The target was an HTH merR-type domain-containing protein from Thermoclostridium stercorarium: MTVKSDFVPLSKAVEILGVSQSTLYRYEKAGLIKAYRTAGGHRRFSVDELSLFLEKMRNGDFSNCNAQKQLTGLRTQ

The starting design was a 79-residue minibinder: PSVEEAGDRIDDIGYDLFDFVDALNPNVEFNFYMYEEDGRLRVYESVDYDKLSPEQRALARAKFDAARREAYAIIRAAQ

Computed backbone of the complex, before any changes:
Amino acid sequence: MTVKSDFVPLSKAVEILGVSQSTLYRYEKAGLIKAYRTAGGHRRFSVDELSLFLEKMRNGDFSNCNAQKQLTGLRTQ
Amino acid sequence: PSVEEAGDRIDDIGYDLFDFVDALNPNVEFNFYMYEEDGRLRVYESVDYDKLSPEQRALARAKFDAARREAYAIIRAAQ
Repeated sequence: MTVKSDFVPLSKAVEILGVSQSTLYRYEKAGLIKAYRTAGGHRRFSVDELSLFLEKMRNGDFSNCNAQKQLTGLRTQ
Repeated sequence: PSVEEAGDRIDDIGYDLFDFVDALNPNVEFNFYMYEEDGRLRVYESVDYDKLSPEQRALARAKFDAARREAYAIIRAAQ
């Protein structure tokens, strides 16, 4: 169970991921990142989920790490 | 509007721009969002025009120019 979670707007999410706004939106459309809605209908992103996505993307993008099966939760080993 | 509301409205503009750009070429990268520099609110705008034909570039420039004007009107109202 997650004990704490911060939510950020698009501009901060882009900064955290280090990708373009257009790429973030494509991730959202592909179901890779979830956009939560405020009462006003504006998108917010979970910092914890963005961090986890970055970890998964790095593991998947490196050929020597990516091509192989990495232990979940021990990728940094 | 508050600074947070201004940022949200500018983000809405950015999503409309995405729909436009994606329809032209889904491989084009762009940014359009508000940021703060030395207490001033500004818009960060970048577009990968190299992936667009000359005709598409003209359309995109017109669209982003209009968006920029709208975004700065929102910023003026928030200050």

The site was largely helical. The target presented L10, S11 and V14 beside a polar stretch running from S20 to K29, with H42, R43 and R44 on a nearby strand. The binder met this surface with its first helix, the following loop and its first strand. All structures here were computed, and every effect on binding was predicted from them rather than measured. Each mutant was made from the best design so far, the incumbent, and compared with it.

E29D shortened a glutamate in the binder's loop that hydrogen-bonded to target S20, S22 and T23 and formed a salt bridge with R26. The prediction was essentially unchanged, so the starting design stayed. Aspartate reached only S22 and R26, which suggested that the bonds to S20 and T23 added little.

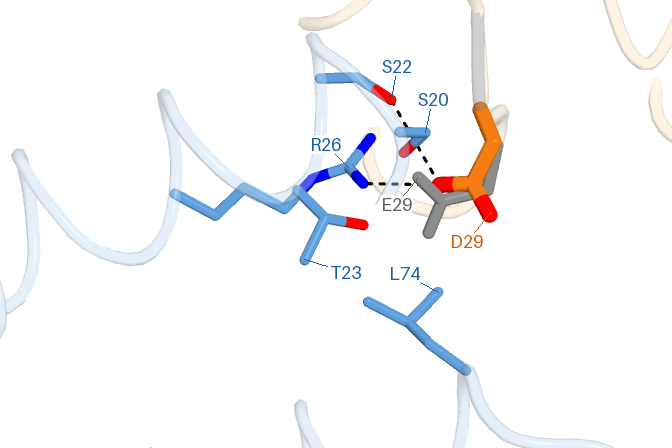
E29D beside target S20, S22, T23 and R26, with the old side chain in gray, the new one in orange and target residues in blue. These views use one predicted model apiece and draw its polar contacts as dashes; the discussion ignores those that don't recur across predictions.

N31M replaced an asparagine on the binder's strand that rested against target S20 and hydrogen-bonded to the backbone of Q21. This mutant came out behind in the prediction. Methionine touched target V14, S20 and Q21, but the hydrogen bond was gone, as was a backbone-to-backbone bond between binder F30 and target S22. Extra nonpolar contact apparently could not pay for those losses.

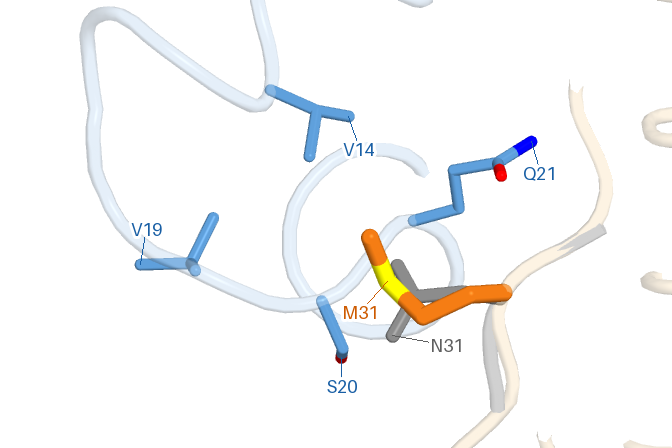
N31M with target V14, V19, S20 and Q21.

Next along the strand, F32D put an acid in place of a phenylalanine whose backbone hydrogen-bonded to target Q21. By the model, it was far less likely to bind. No reliable placement on the target emerged. The ring may have supported the binder's own fold, a job a small charged group would do poorly.

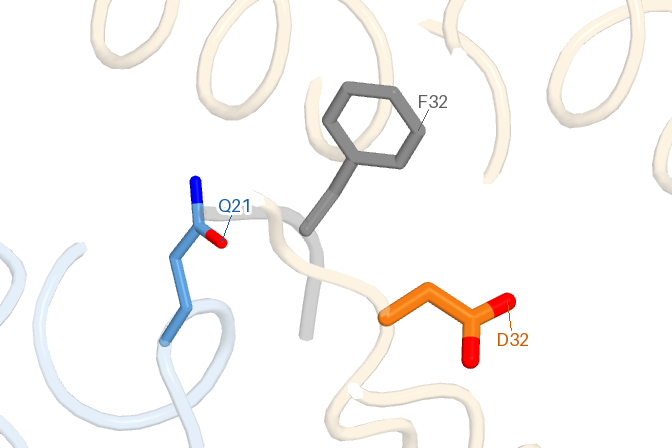
F32D laid onto the incumbent's pose, near target Q21.

F32W tried a larger aromatic at that same backbone contact with target Q21. It scored below the incumbent. The bond survived and binder Y15 gained one to target E28, but binder F30 and Y33 lost their packing against Q21 and V14, respectively. The bulkier ring probably nudged its neighbors on the strand.

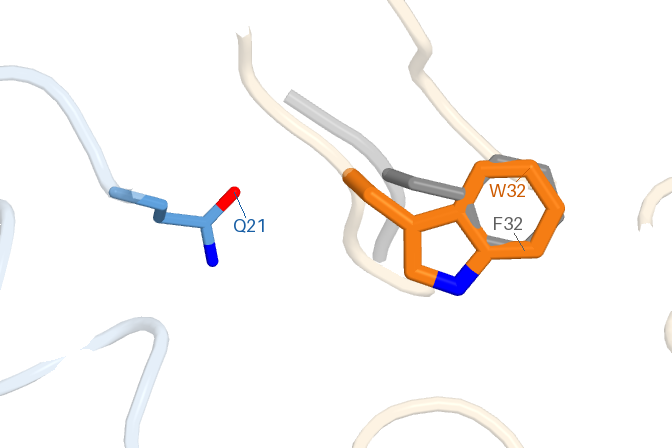
F32W next to target Q21.

P26A removed a proline from the binder's loop, where its backbone accepted a hydrogen bond from target R26. The two designs came out about level. Alanine made the same bond, though binder F30 slipped off target Q21. A backbone carbonyl is available with either side chain, and the loop seemed not to need proline's stiffness.

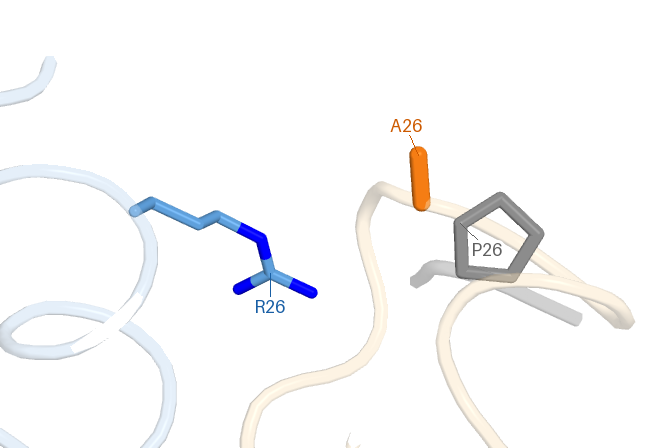
P26A and target R26.

D19E lengthened an aspartate on the binder's helix that only grazed target Y25. The substitution was expected to enhance affinity, and this mutant became the incumbent. Glutamate made no lasting contact with the target, so its contacts did not explain the gain. One possibility was a steadier helix, since glutamate generally suits helices better than aspartate.

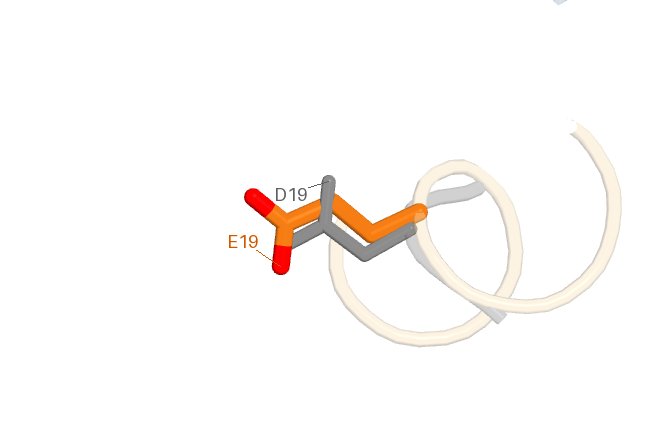
D19E, with no target residue near enough to be drawn.

With E19 carried forward, Y15D exchanged a binder tyrosine lying against target Y25 and R43 for an aspartate. Predicted binding hardly moved, and the tyrosine was retained. Aspartate hydrogen-bonded to Y25 and formed a salt bridge with R43. Meanwhile, binder D22 lost its bridge to target R26, and binder Y33 lost some packing. The new polar contacts may have roughly offset what was given up.

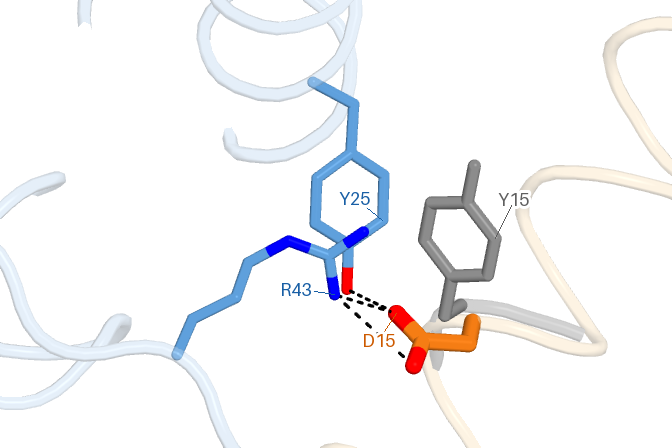
Y15D with target Y25 and R43.

Y33A cut back a tyrosine on the binder's strand that, in the incumbent, spread across target L10, S11, V14 and Q21. The mutant scored far below the incumbent. Alanine merely brushed Q21, and new contacts from binder Y15 to target L10 and E28 did not compensate. The likely cost was uncovering the nonpolar patch formed by L10 and V14.

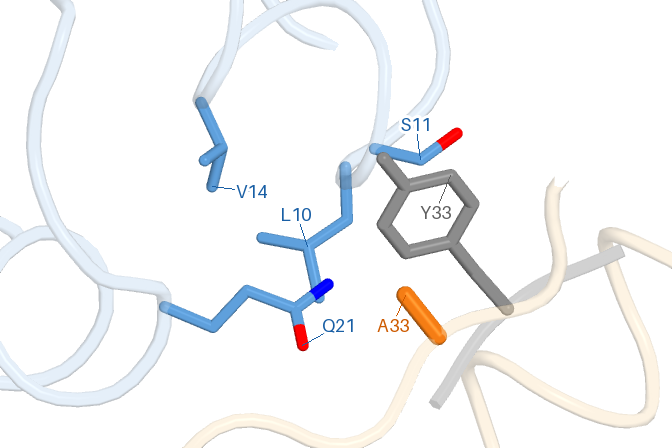
Y33A facing target L10, S11, V14 and Q21.

F18Y added a hydroxyl to a ring on the binder's helix that nestled among target S22, Y25, R26 and K29. This was expected to reduce affinity. Tyrosine kept those neighbors except R26, and a salt bridge between binder D22 and target K29 disappeared. The space may have been too snug for an added polar group.

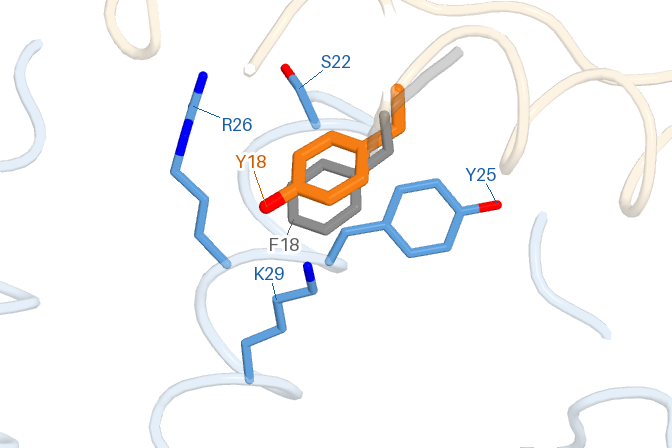
F18Y among target S22, Y25, R26 and K29.

D11L swapped a helical aspartate on the binder, which leaned on target L10, for a hydrophobic leucine. It came out far behind in the prediction. The model could not settle on a convincing complex, leaving no contacts to interpret. Aspartate's charge or compact size may have mattered despite its greasy neighbor.

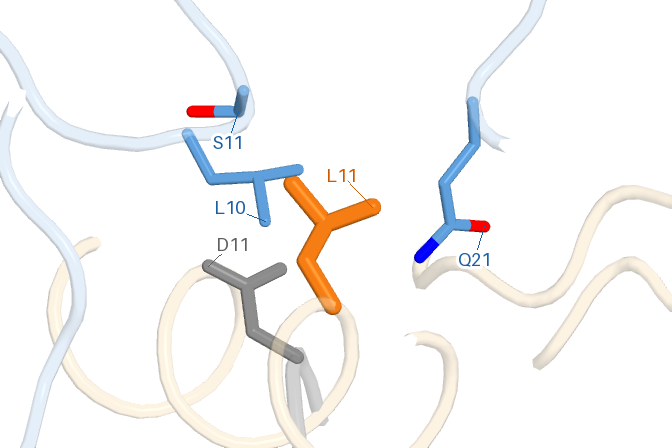
D11L near target L10, S11 and Q21.

N31Q kept the amide that bonded to the backbone of target Q21, beside S20, but set it one carbon farther out. By the model, this mutant was much less likely to bind. Glutamine touched S20 and Q21 without making the hydrogen bond, and binder Y33 lost contact with target L10 and Q21. As with methionine, a longer side chain seemed unable to reproduce asparagine's fit.

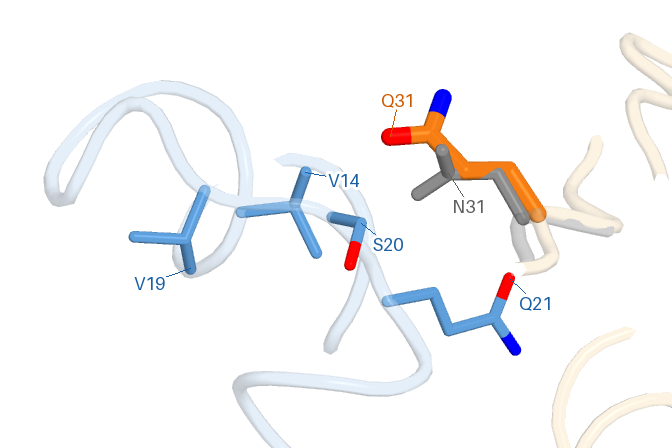
N31Q alongside target V14, V19, S20 and Q21.

F30M put a flexible side chain in place of a binder ring that sat against target Q21 and S22, while its backbone hydrogen-bonded to S22. It came out ahead in the prediction and became the incumbent. Methionine preserved the backbone bonds and the packing on S22 but gave up Q21. Nothing new appeared to account for the gain, though a slimmer chain may have fitted more easily.

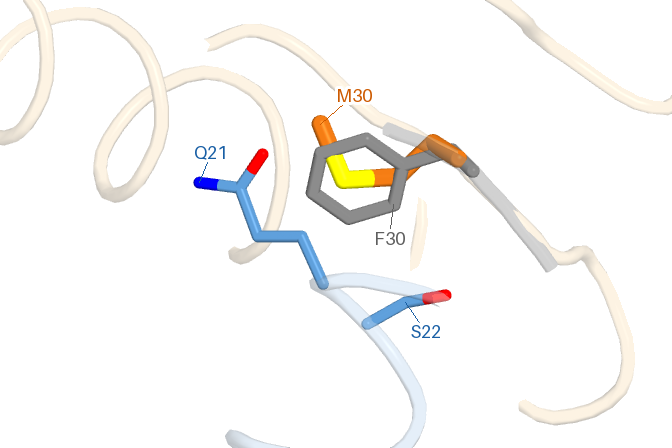
F30M with target Q21 and S22.

In the design now carrying E19 and M30, D11P replaced the binder aspartate that touched target L10. It was expected to reduce affinity sharply. Proline still met L10 and added a backbone bond to target Q21, and binder D12 and Y15 gained contacts, but binder F18 lost touch with target R26. Proline probably strained the helix, although the leucine result suggested that losing aspartate was itself costly.

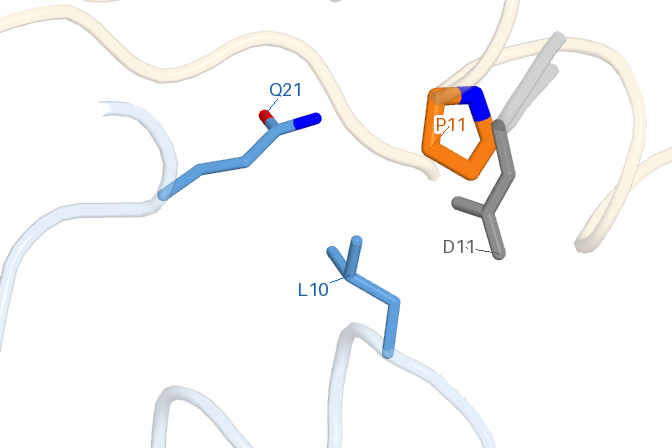
D11P beside target L10 and Q21.

G14I introduced a branched side chain where the binder's helix passed target Q21 with only faint contact. The mutant fell far behind the incumbent in the prediction. Isoleucine scarcely reached target L10 and Q21, yet the binder shifted, drawing its F18 off target R26 and its Y33 off L10 and S11. Glycine had presumably left room for the partners to sit close.

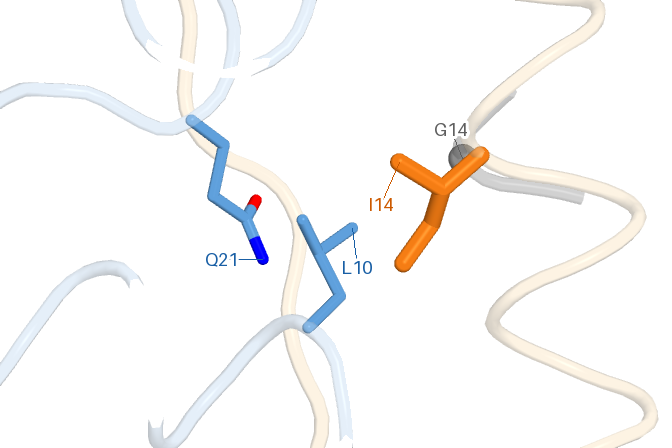
G14I with target L10 and Q21.

V28Y enlarged a valine in the binder's loop whose backbone hydrogen-bonded to target R26. By the model, binding became far less likely. The bond remained, and the contacts offered no explanation. The loop may simply have accommodated a large ring poorly.

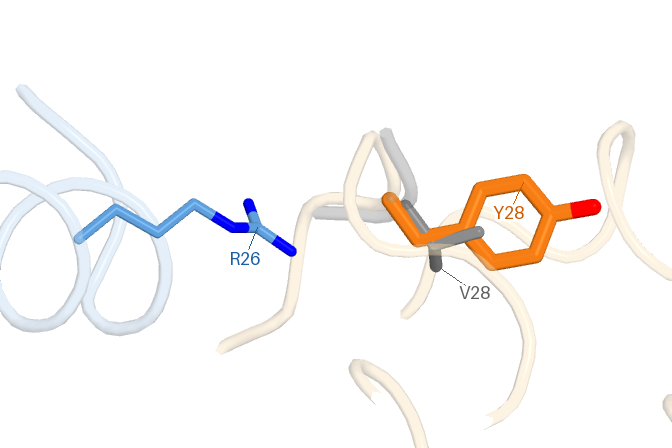
V28Y next to target R26.

M30S shrank the binder methionine that lay against target S22 and bonded to it through the backbone. It scored below the incumbent. Serine kept the backbone bonds but lost the packing, and the binder moved, separating its F18 from target R26 and its Y33 from L10 and S11. Since both phenylalanine and methionine did better, some nonpolar bulk here probably helped seat the strand.

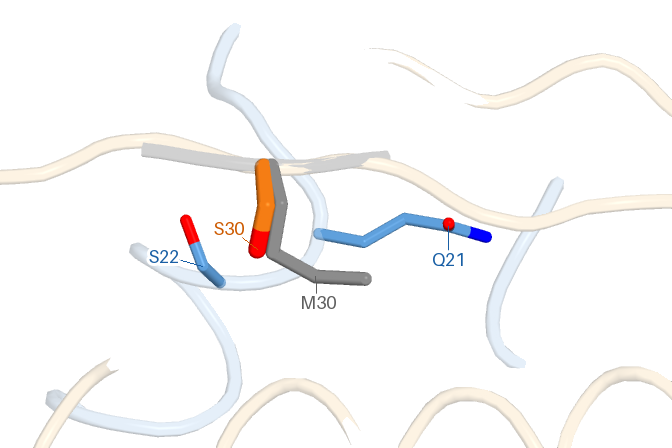
M30S near target Q21 and S22.

The best design overall carried D19E and F30M. It came out far ahead of the start in the prediction, with a confidently modelled interface: PSVEEAGDRIDDIGYDLFEFVDALNPNVEMNFYMYEEDGRLRVYESVDYDKLSPEQRALARAKFDAARREAYAIIRAAQ

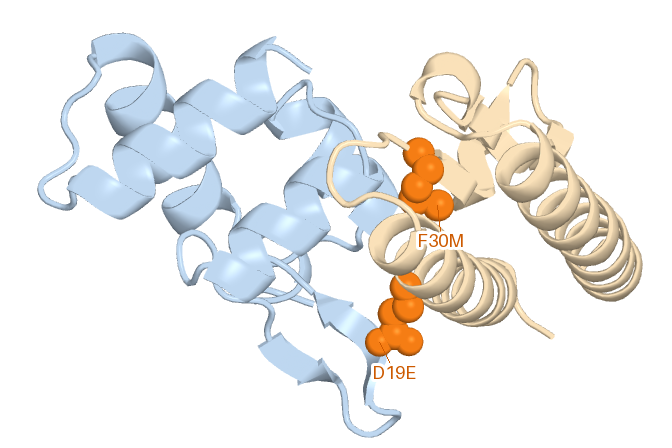
The final complex, with the target in pale blue, the binder in pale orange and the side chains from D19E and F30M as orange spheres.

For this target, the predictions favored a loop and strand that offered backbone hydrogen bonds to target Q21, S22 and R26. Along that strand, they preferred methionine at binder position 30, a short asparagine amide at 31, phenylalanine at 32 and a broad tyrosine at 33 to cover target L10 and V14. On the binder's helix, they favored phenylalanine at 18 against target Y25 and R26, aspartate at 11, glycine at 14 and glutamate at 19. Binder E4 and D8 paired with target R44, while D22 and E29 paired with R26.

There was latitude at binder positions 15, 26 and 29, at least for the substitutions tried. The predictions argued against added bulk at 14, 18, 28 or 32, longer side chains at 31, small ones at 30 or 33, an acid at 32, and leucine or proline at 11.